The target is a DUF721 domain-containing protein from Acidobacteriota.

Target sequence: MRPPGGFSPLEAAADGVLRRMSSGESALLWIQARWPRIVGEPLSRKIAPAALSGRRLTLSLLDPSWRKPVEAALPELEKKLAVELPRVRPWVVLRKGDA

Starting nanobody, numbered sequentially along the chain: EVQLVESGGGLVQPGGSLRLSCAASGRTSSLPVMAWFRQAPGQEREFVAGIKWSTGNTLYADSVRGRFTNSRDNSKNTLYLQMNSLRAEDTAVYYCAASRRYSLDDREGSSDYAYWGQGTLVTVSS

Predicted complex (target, then binder):
Amino acid sequence: MRPPGGFSPLEAAADGVLRRMSSGESALLWIQARWPRIVGEPLSRKIAPAALSGRRLTLSLLDPSWRKPVEAALPELEKKLAVELPRVRPWVVLRKGDA
Amino acid sequence: EVQLVESGGGLVQPGGSLRLSCAASGRTSSLPVMAWFRQAPGQEREFVAGIKWSTGNTLYADSVRGRFTNSRDNSKNTLYLQMNSLRAEDTAVYYCAASRRYSLDDREGSSDYAYWGQGTLVTVSS
Repeated sequence: MRPPGGFSPLEAAADGVLRRMSSGESALLWIQARWPRIVGEPLSRKIAPAALSGRRLTLSLLDPSWRKPVEAALPELEKKLAVELPRVRPWVVLRKGDA
Repeated sequence: EVQLVESGGGLVQPGGSLRLSCAASGRTSSLPVMAWFRQAPGQEREFVAGIKWSTGNTLYADSVRGRFTNSRDNSKNTLYLQMNSLRAEDTAVYYCAASRRYSLDDREGSSDYAYWGQGTLVTVSS
């Protein structure tokens, strides 16, 4: 029986990994592996998580022509990331100058 | 146009506290990011603390984390910086800054901010 709000054994194991990923490159790798699930498939093809320093998450713009639509989406994306990664609560920046 | 007015600077002993205010006026309905910068003599302006209005998300420079608290009052369009445990190296002119853009490249530092206050002097001296 699975109580409301409880986890299956697989979900509990994944949740345990999340709690152990607390900093640096481990947290970045976790974000990268789950990126399409976190931001949605369409947006995941336009931006990629490039670096994480403390709370600062740097995104790369994969298609320069999408800078304005991506910038418009960043407030909601940042809220989503705070829900998905409550221990990090990323401060999102978009890398400047990509051609 | 947007005007930013800082207040609350002054002389304080090491270990003391000050609270800075930055009142924004004019066409302020869409300033998604505001921040505090500081500039000591002979130094470039450096980021101190920032806040994103839409999320309430805050960021601190490593040198002030745990000592300074950035906060906002949306109804007054006012940004606050509570500075505790002040040190001599915190002596600087503190500037309030605002950007029309949500995404900022921290490598650019102050260049991503279009609006600036005149600054308020904080002196930490024994």

Every structure here is computed, and every verdict on binding comes from assessing those models, not from measurement.

## Design 1: Y102F

Binder Y102, in CDR3, lies against the target's helical residues L74, P75 and E78 and hydrogen-bonds to E78. With Y102F, predicted affinity increases, and this design becomes the parent for further swaps. Phenylalanine keeps the packing without the hydrogen bond, suggesting that this partly nonpolar patch rewards the ring more than the hydroxyl.

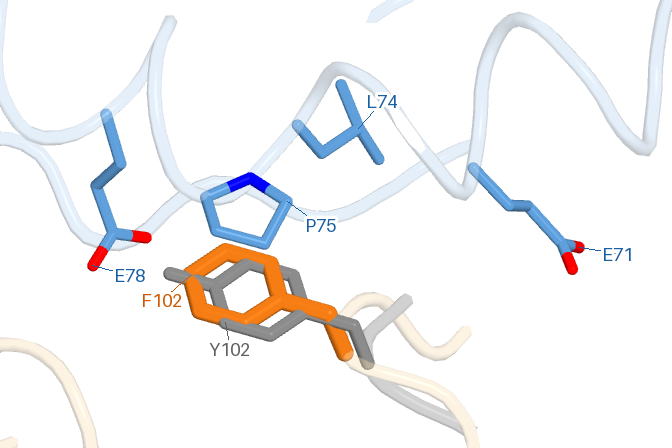
Y102F beside target E71, L74, P75 and E78, with the old side chain gray, the new one orange and target residues blue. Dashes in these pictures mark polar contacts in a single prediction; the text counts only contacts that most of the models share.

## Design 2: N57K

In CDR2, N57 hydrogen-bonds to target R55, E78 and the backbone of R89 and P90, and rests on W91. N57K comes out far behind in the prediction, with no reliable placement on the target, so N57 stays. Lysine probably cannot replace a compact amide that both donates and accepts hydrogen bonds, and its charge may repel target R55.

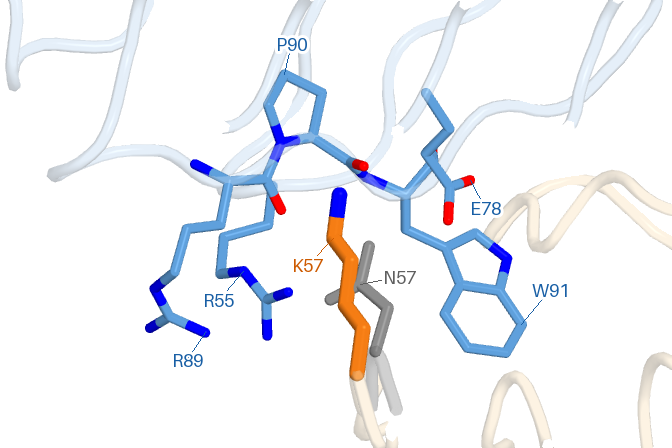
N57K, laid onto the parent's pose, with target R55, E78, R89, P90 and W91.

## Design 3: G50T, D105E, S111A

Binder G50 grazes target W91, D105 touches target K96 and hydrogen-bonds to its backbone, and S111 has no lasting contact. Predicted affinity decreases when all three change, and the parent stands. The pose becomes uncertain. Threonine might crowd the space beside target W91, but no swap can be singled out.

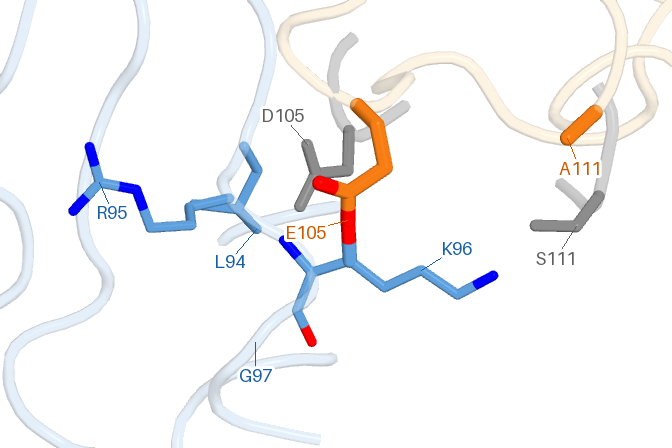
D105E and S111A with target L94, R95, K96 and G97.

## Design 4: F102L

Leucine replaces the binder ring that covers target L74, P75 and E78. The design comes out behind in the prediction, and F102 is retained. No dependable pose emerges, but since leucine is also hydrophobic, the ring's size or flatness seems to matter.

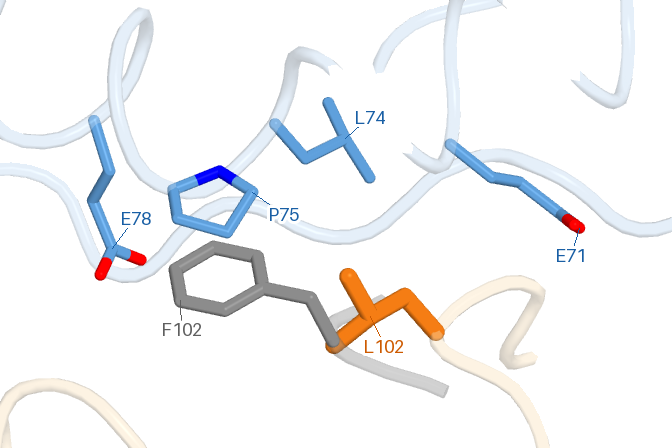
F102L with target E71, L74, P75 and E78.

## Design 5: F102Y, D105E, G109S

These swaps alter binder F102 on the target helix, D105 at target K96, and G109, which has no stable partner. Predicted affinity falls, so none is kept. The model cannot settle on a pose. Restoring tyrosine plausibly contributes, given design 1, though the other swaps may too.

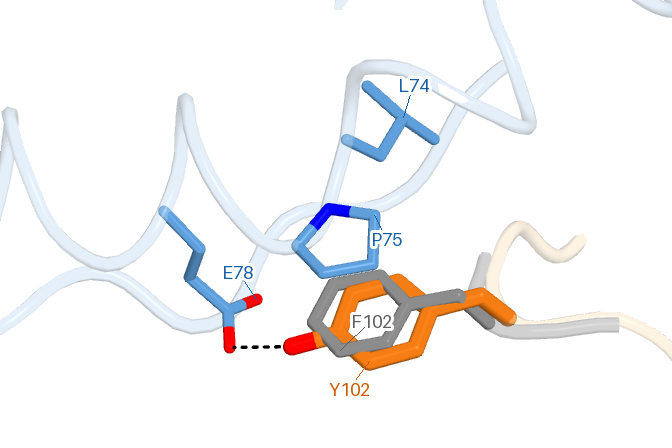
F102Y with target L74, P75 and E78.

## Design 6: L59F, S103V, D105E, E108L

Binder L59 rests on target W91, while S103 touches target V93 and hydrogen-bonds to the L94 backbone. D105 meets target K96, and E108 has no regular contact. The combination falls far behind in the prediction and is dropped. Its placement is unresolved; extra bulk at 59 or 103 may fit poorly against the target strand.

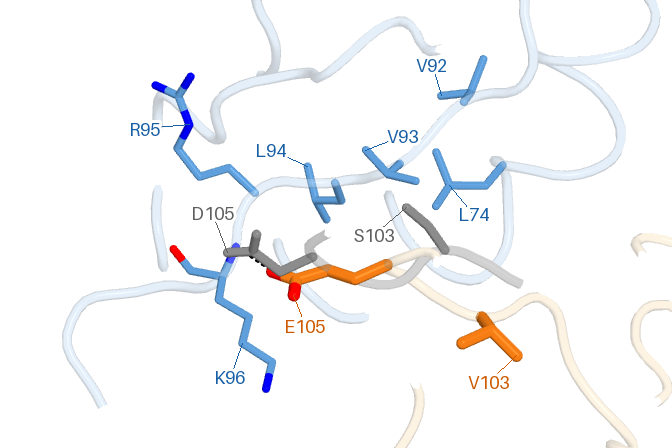
D105E and S103V with target L74 and V92 through K96.

## Design 7: S103A, D105E, R107P

Binder S103, beside target V93 and L94, and D105, at target K96, change along with R107, which has no consistent contact. Predicted affinity increases, making this the parent. A103 packs against target V93 and L94, E105 keeps the bond to the K96 backbone, and P107 reaches R56, W91 and V93.

Added nonpolar contact may explain the gain, though the credit cannot be divided. D105E also appears in three losing designs, so those losses do not establish that it is harmful.

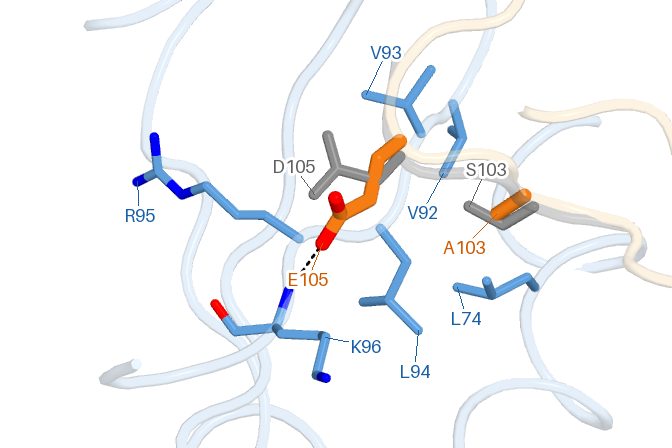
S103A and D105E with target L74 and V92 through K96.

## Design 8: L59V, L104G, E105N, P107F

In the parent, L59 contacts target W91, L104 brushes V93 and L94, E105 bonds to the K96 backbone, and P107 sits against R56, W91 and V93. Predicted affinity drops sharply with these swaps, which are discarded. No trustworthy pose remains. Removing proline and adding glycine could loosen CDR3, among other possible causes.

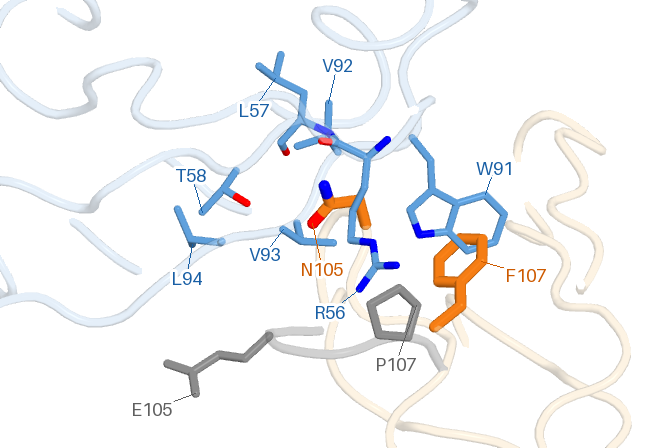
E105N and P107F, laid onto the parent's pose, near target R56, W91, V93 and L94.

## Design 9: V33T, N57H, F102V, L104W

Binder V33 and L104 lightly touch the target's W91–L94 strand, N57 bonds to target R55, E78 and P90, and F102 covers the helix. This design comes out far behind in the prediction, leaving the parent unchanged. Its pose is doubtful. Losing both N57 and F102 is a likely cause, since each is sensitive when changed alone.

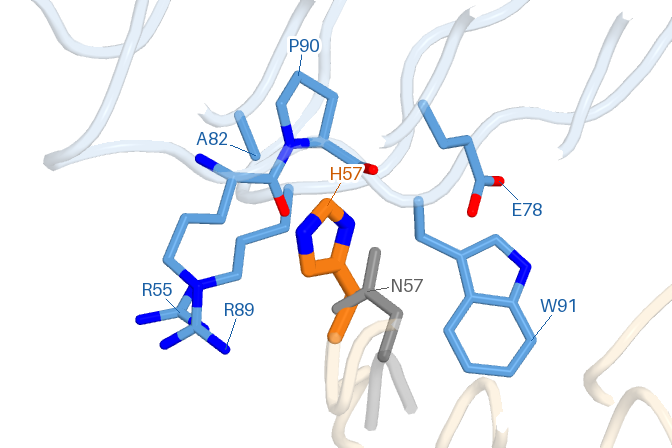
N57H with target R55, E78, A82, R89, P90 and W91.

## Design 10: D106I

Binder D106 forms a salt bridge with target R56. With isoleucine there, predicted affinity decreases greatly, and the aspartate stays. The complex is no longer modelled with confidence. Isoleucine cannot pair with arginine's charge, so the bridge is probably an anchor.

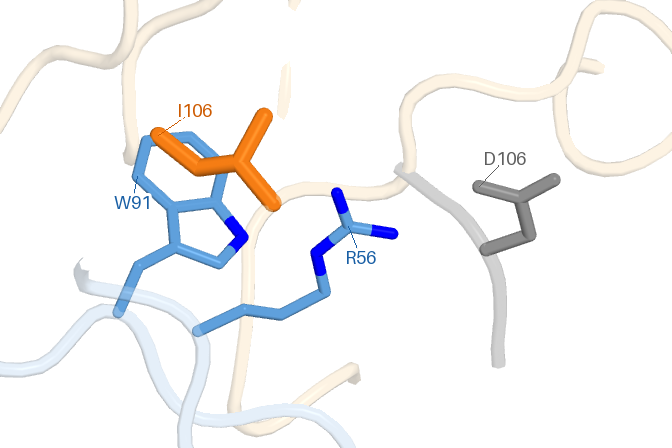
D106I, laid onto the parent's pose, with target R56 and W91.

## Design 11: F102I

Isoleucine takes the place of binder F102 against target L74, P75 and E78. It comes out behind in the prediction and is not kept. I102 touches target E71 and P75 but loses L74 and E78, while binder A103 trades target V93 for E71. As with leucine, a branched chain appears to cover this patch less well than phenylalanine.

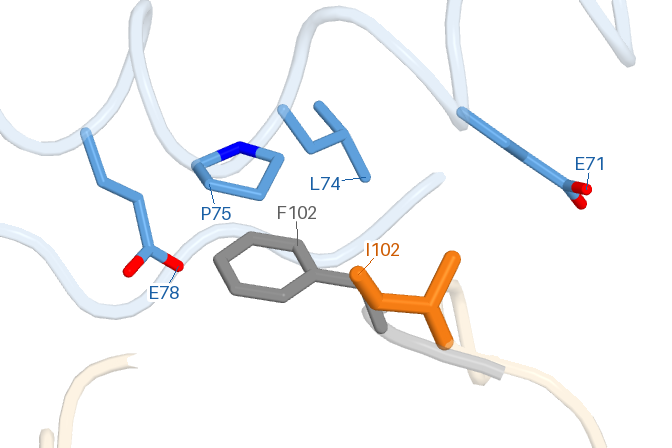
F102I with target E71, L74, P75 and E78.

## Design 12: L104P

Binder L104 only skims target V93 and L94. Predicted affinity rises with L104P, giving a new parent. Proline itself hardly reaches V93, but its neighbor A103 gains a backbone-to-backbone hydrogen bond with target L94. Proline's restricted backbone may hold CDR3 in a shape suited to the strand's edge.

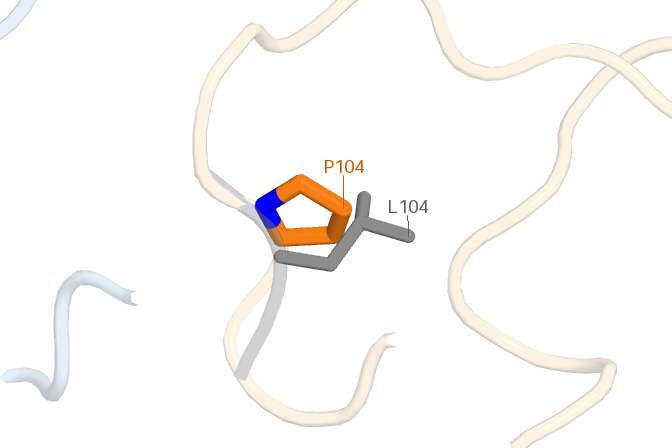
L104P, with no target residue near enough to draw.

## Design 13: E108D

This swap shortens binder E108, which makes only glancing contact with target R56. Predicted affinity decreases, so E108 remains. D108 nevertheless forms a salt bridge with R56. The contacts do not explain the loss, and an added charge pair is no guarantee of improvement.

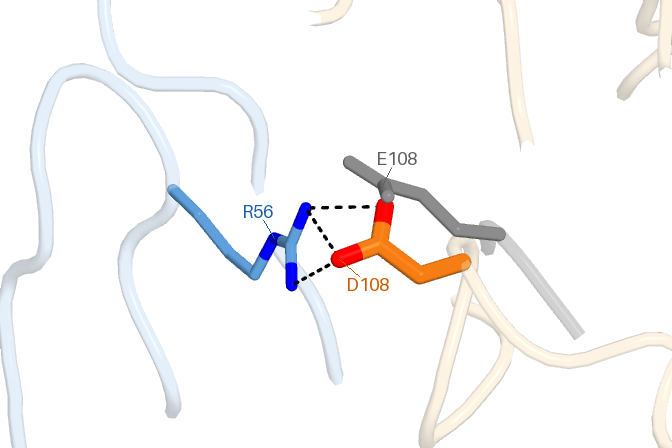
E108D with target R56.

## Design 14: P32A, W53V, P107G, A114G

Of these binder residues, only P107 holds steady contact, against target W91 and V93. The design comes out ahead in the prediction and becomes the parent. None of the new residues touches the target consistently. Elsewhere, L59 gains target R55 and R56, while K52 loses its packing on target E78 and T55 leaves target K79. The loops may settle differently with smaller residues, but no single swap can be credited.

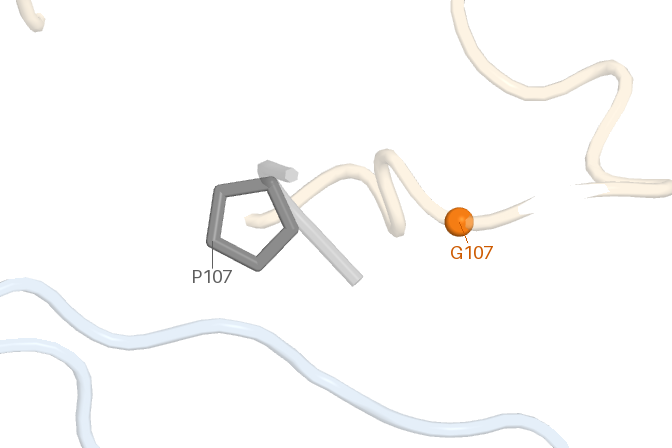
P107G, with the old binder laid onto the new pose and no target residue near enough to draw.

## Design 15: R101V

Binder R101 forms a salt bridge with target E71 but also sits near the positive target R67. R101V leaves predicted affinity about the same, and the parent is retained. Valine finds no steady partner, and A103 loses its packing on target L94. Removing an attraction and a repulsion together may roughly cancel.

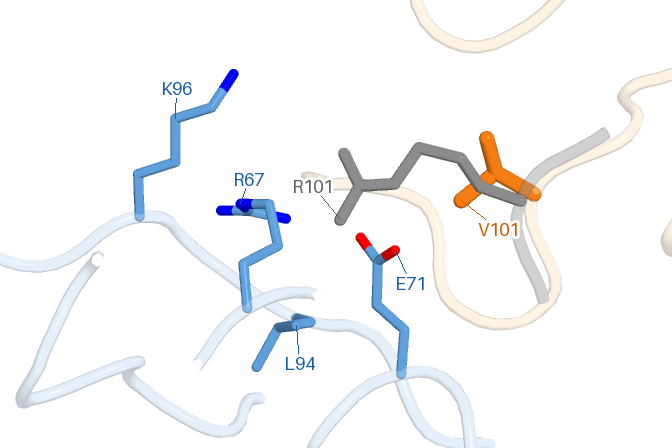
R101V with target R67, E71, L94 and K96.

## Design 16: T58V

Binder T58 hydrogen-bonds to target R55 through its backbone. The prediction puts T58V about level with the parent, which stays. Valine preserves the bond, as expected for a contact that does not use the side chain.

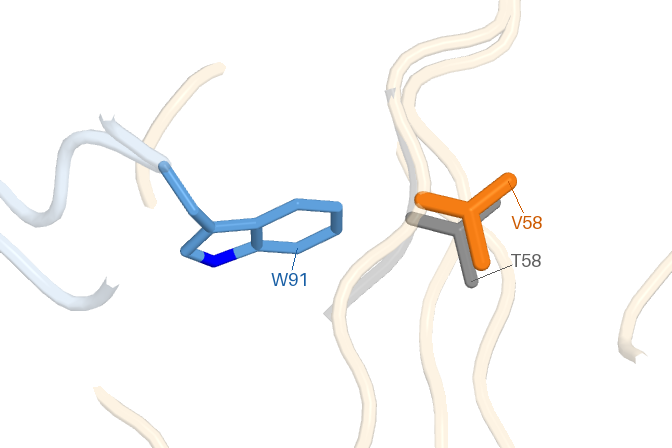
T58V with target W91.

## What the target wants

Design 14 is the best overall, far ahead of the start in predicted affinity and with a confidently modelled interface. It carries P32A, W53V, Y102F, S103A, L104P, D105E, R107G and A114G.

Final sequence: EVQLVESGGGLVQPGGSLRLSCAASGRTSSLAVMAWFRQAPGQEREFVAGIKVSTGNTLYADSVRGRFTNSRDNSKNTLYLQMNSLRAEDTAVYYCAASRRFAPEDGEGSSDYGYWGQGTLVTVSS

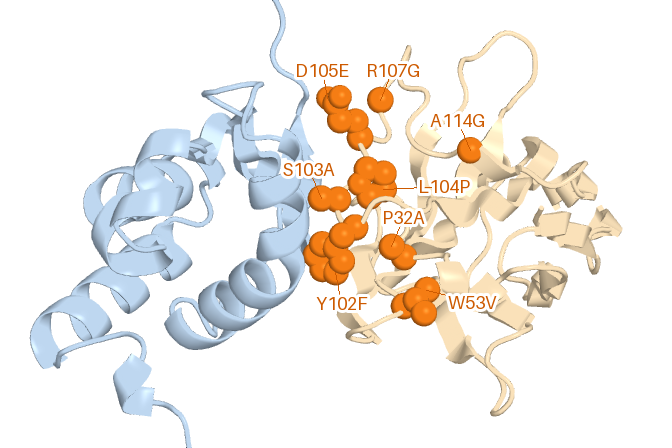
The final complex, target pale blue and binder pale orange, with side chains that differ from the start as orange spheres.

The predictions favor phenylalanine at binder 102 over target L74, P75 and E78, asparagine at 57 bonding to R55, E78 and P90, and aspartate at 106 opposite R56. They also favor proline at 104, beside an A103 that pairs with the target's L94 backbone, although alanine's own contribution is never isolated.

In the final model, binder V33, K52, N57 and L59 surround target W91. Binder K52 and D112 form salt bridges with target E78 and K96 respectively, though neither is varied. Positions 58 and 101 tolerate valine.

The predictions argue against tyrosine or branched aliphatic chains at 102, lysine at 57, isoleucine at 106 and aspartate at 108. On this target, loop shape and well-placed contacts appear to matter more than simply adding polar bonds.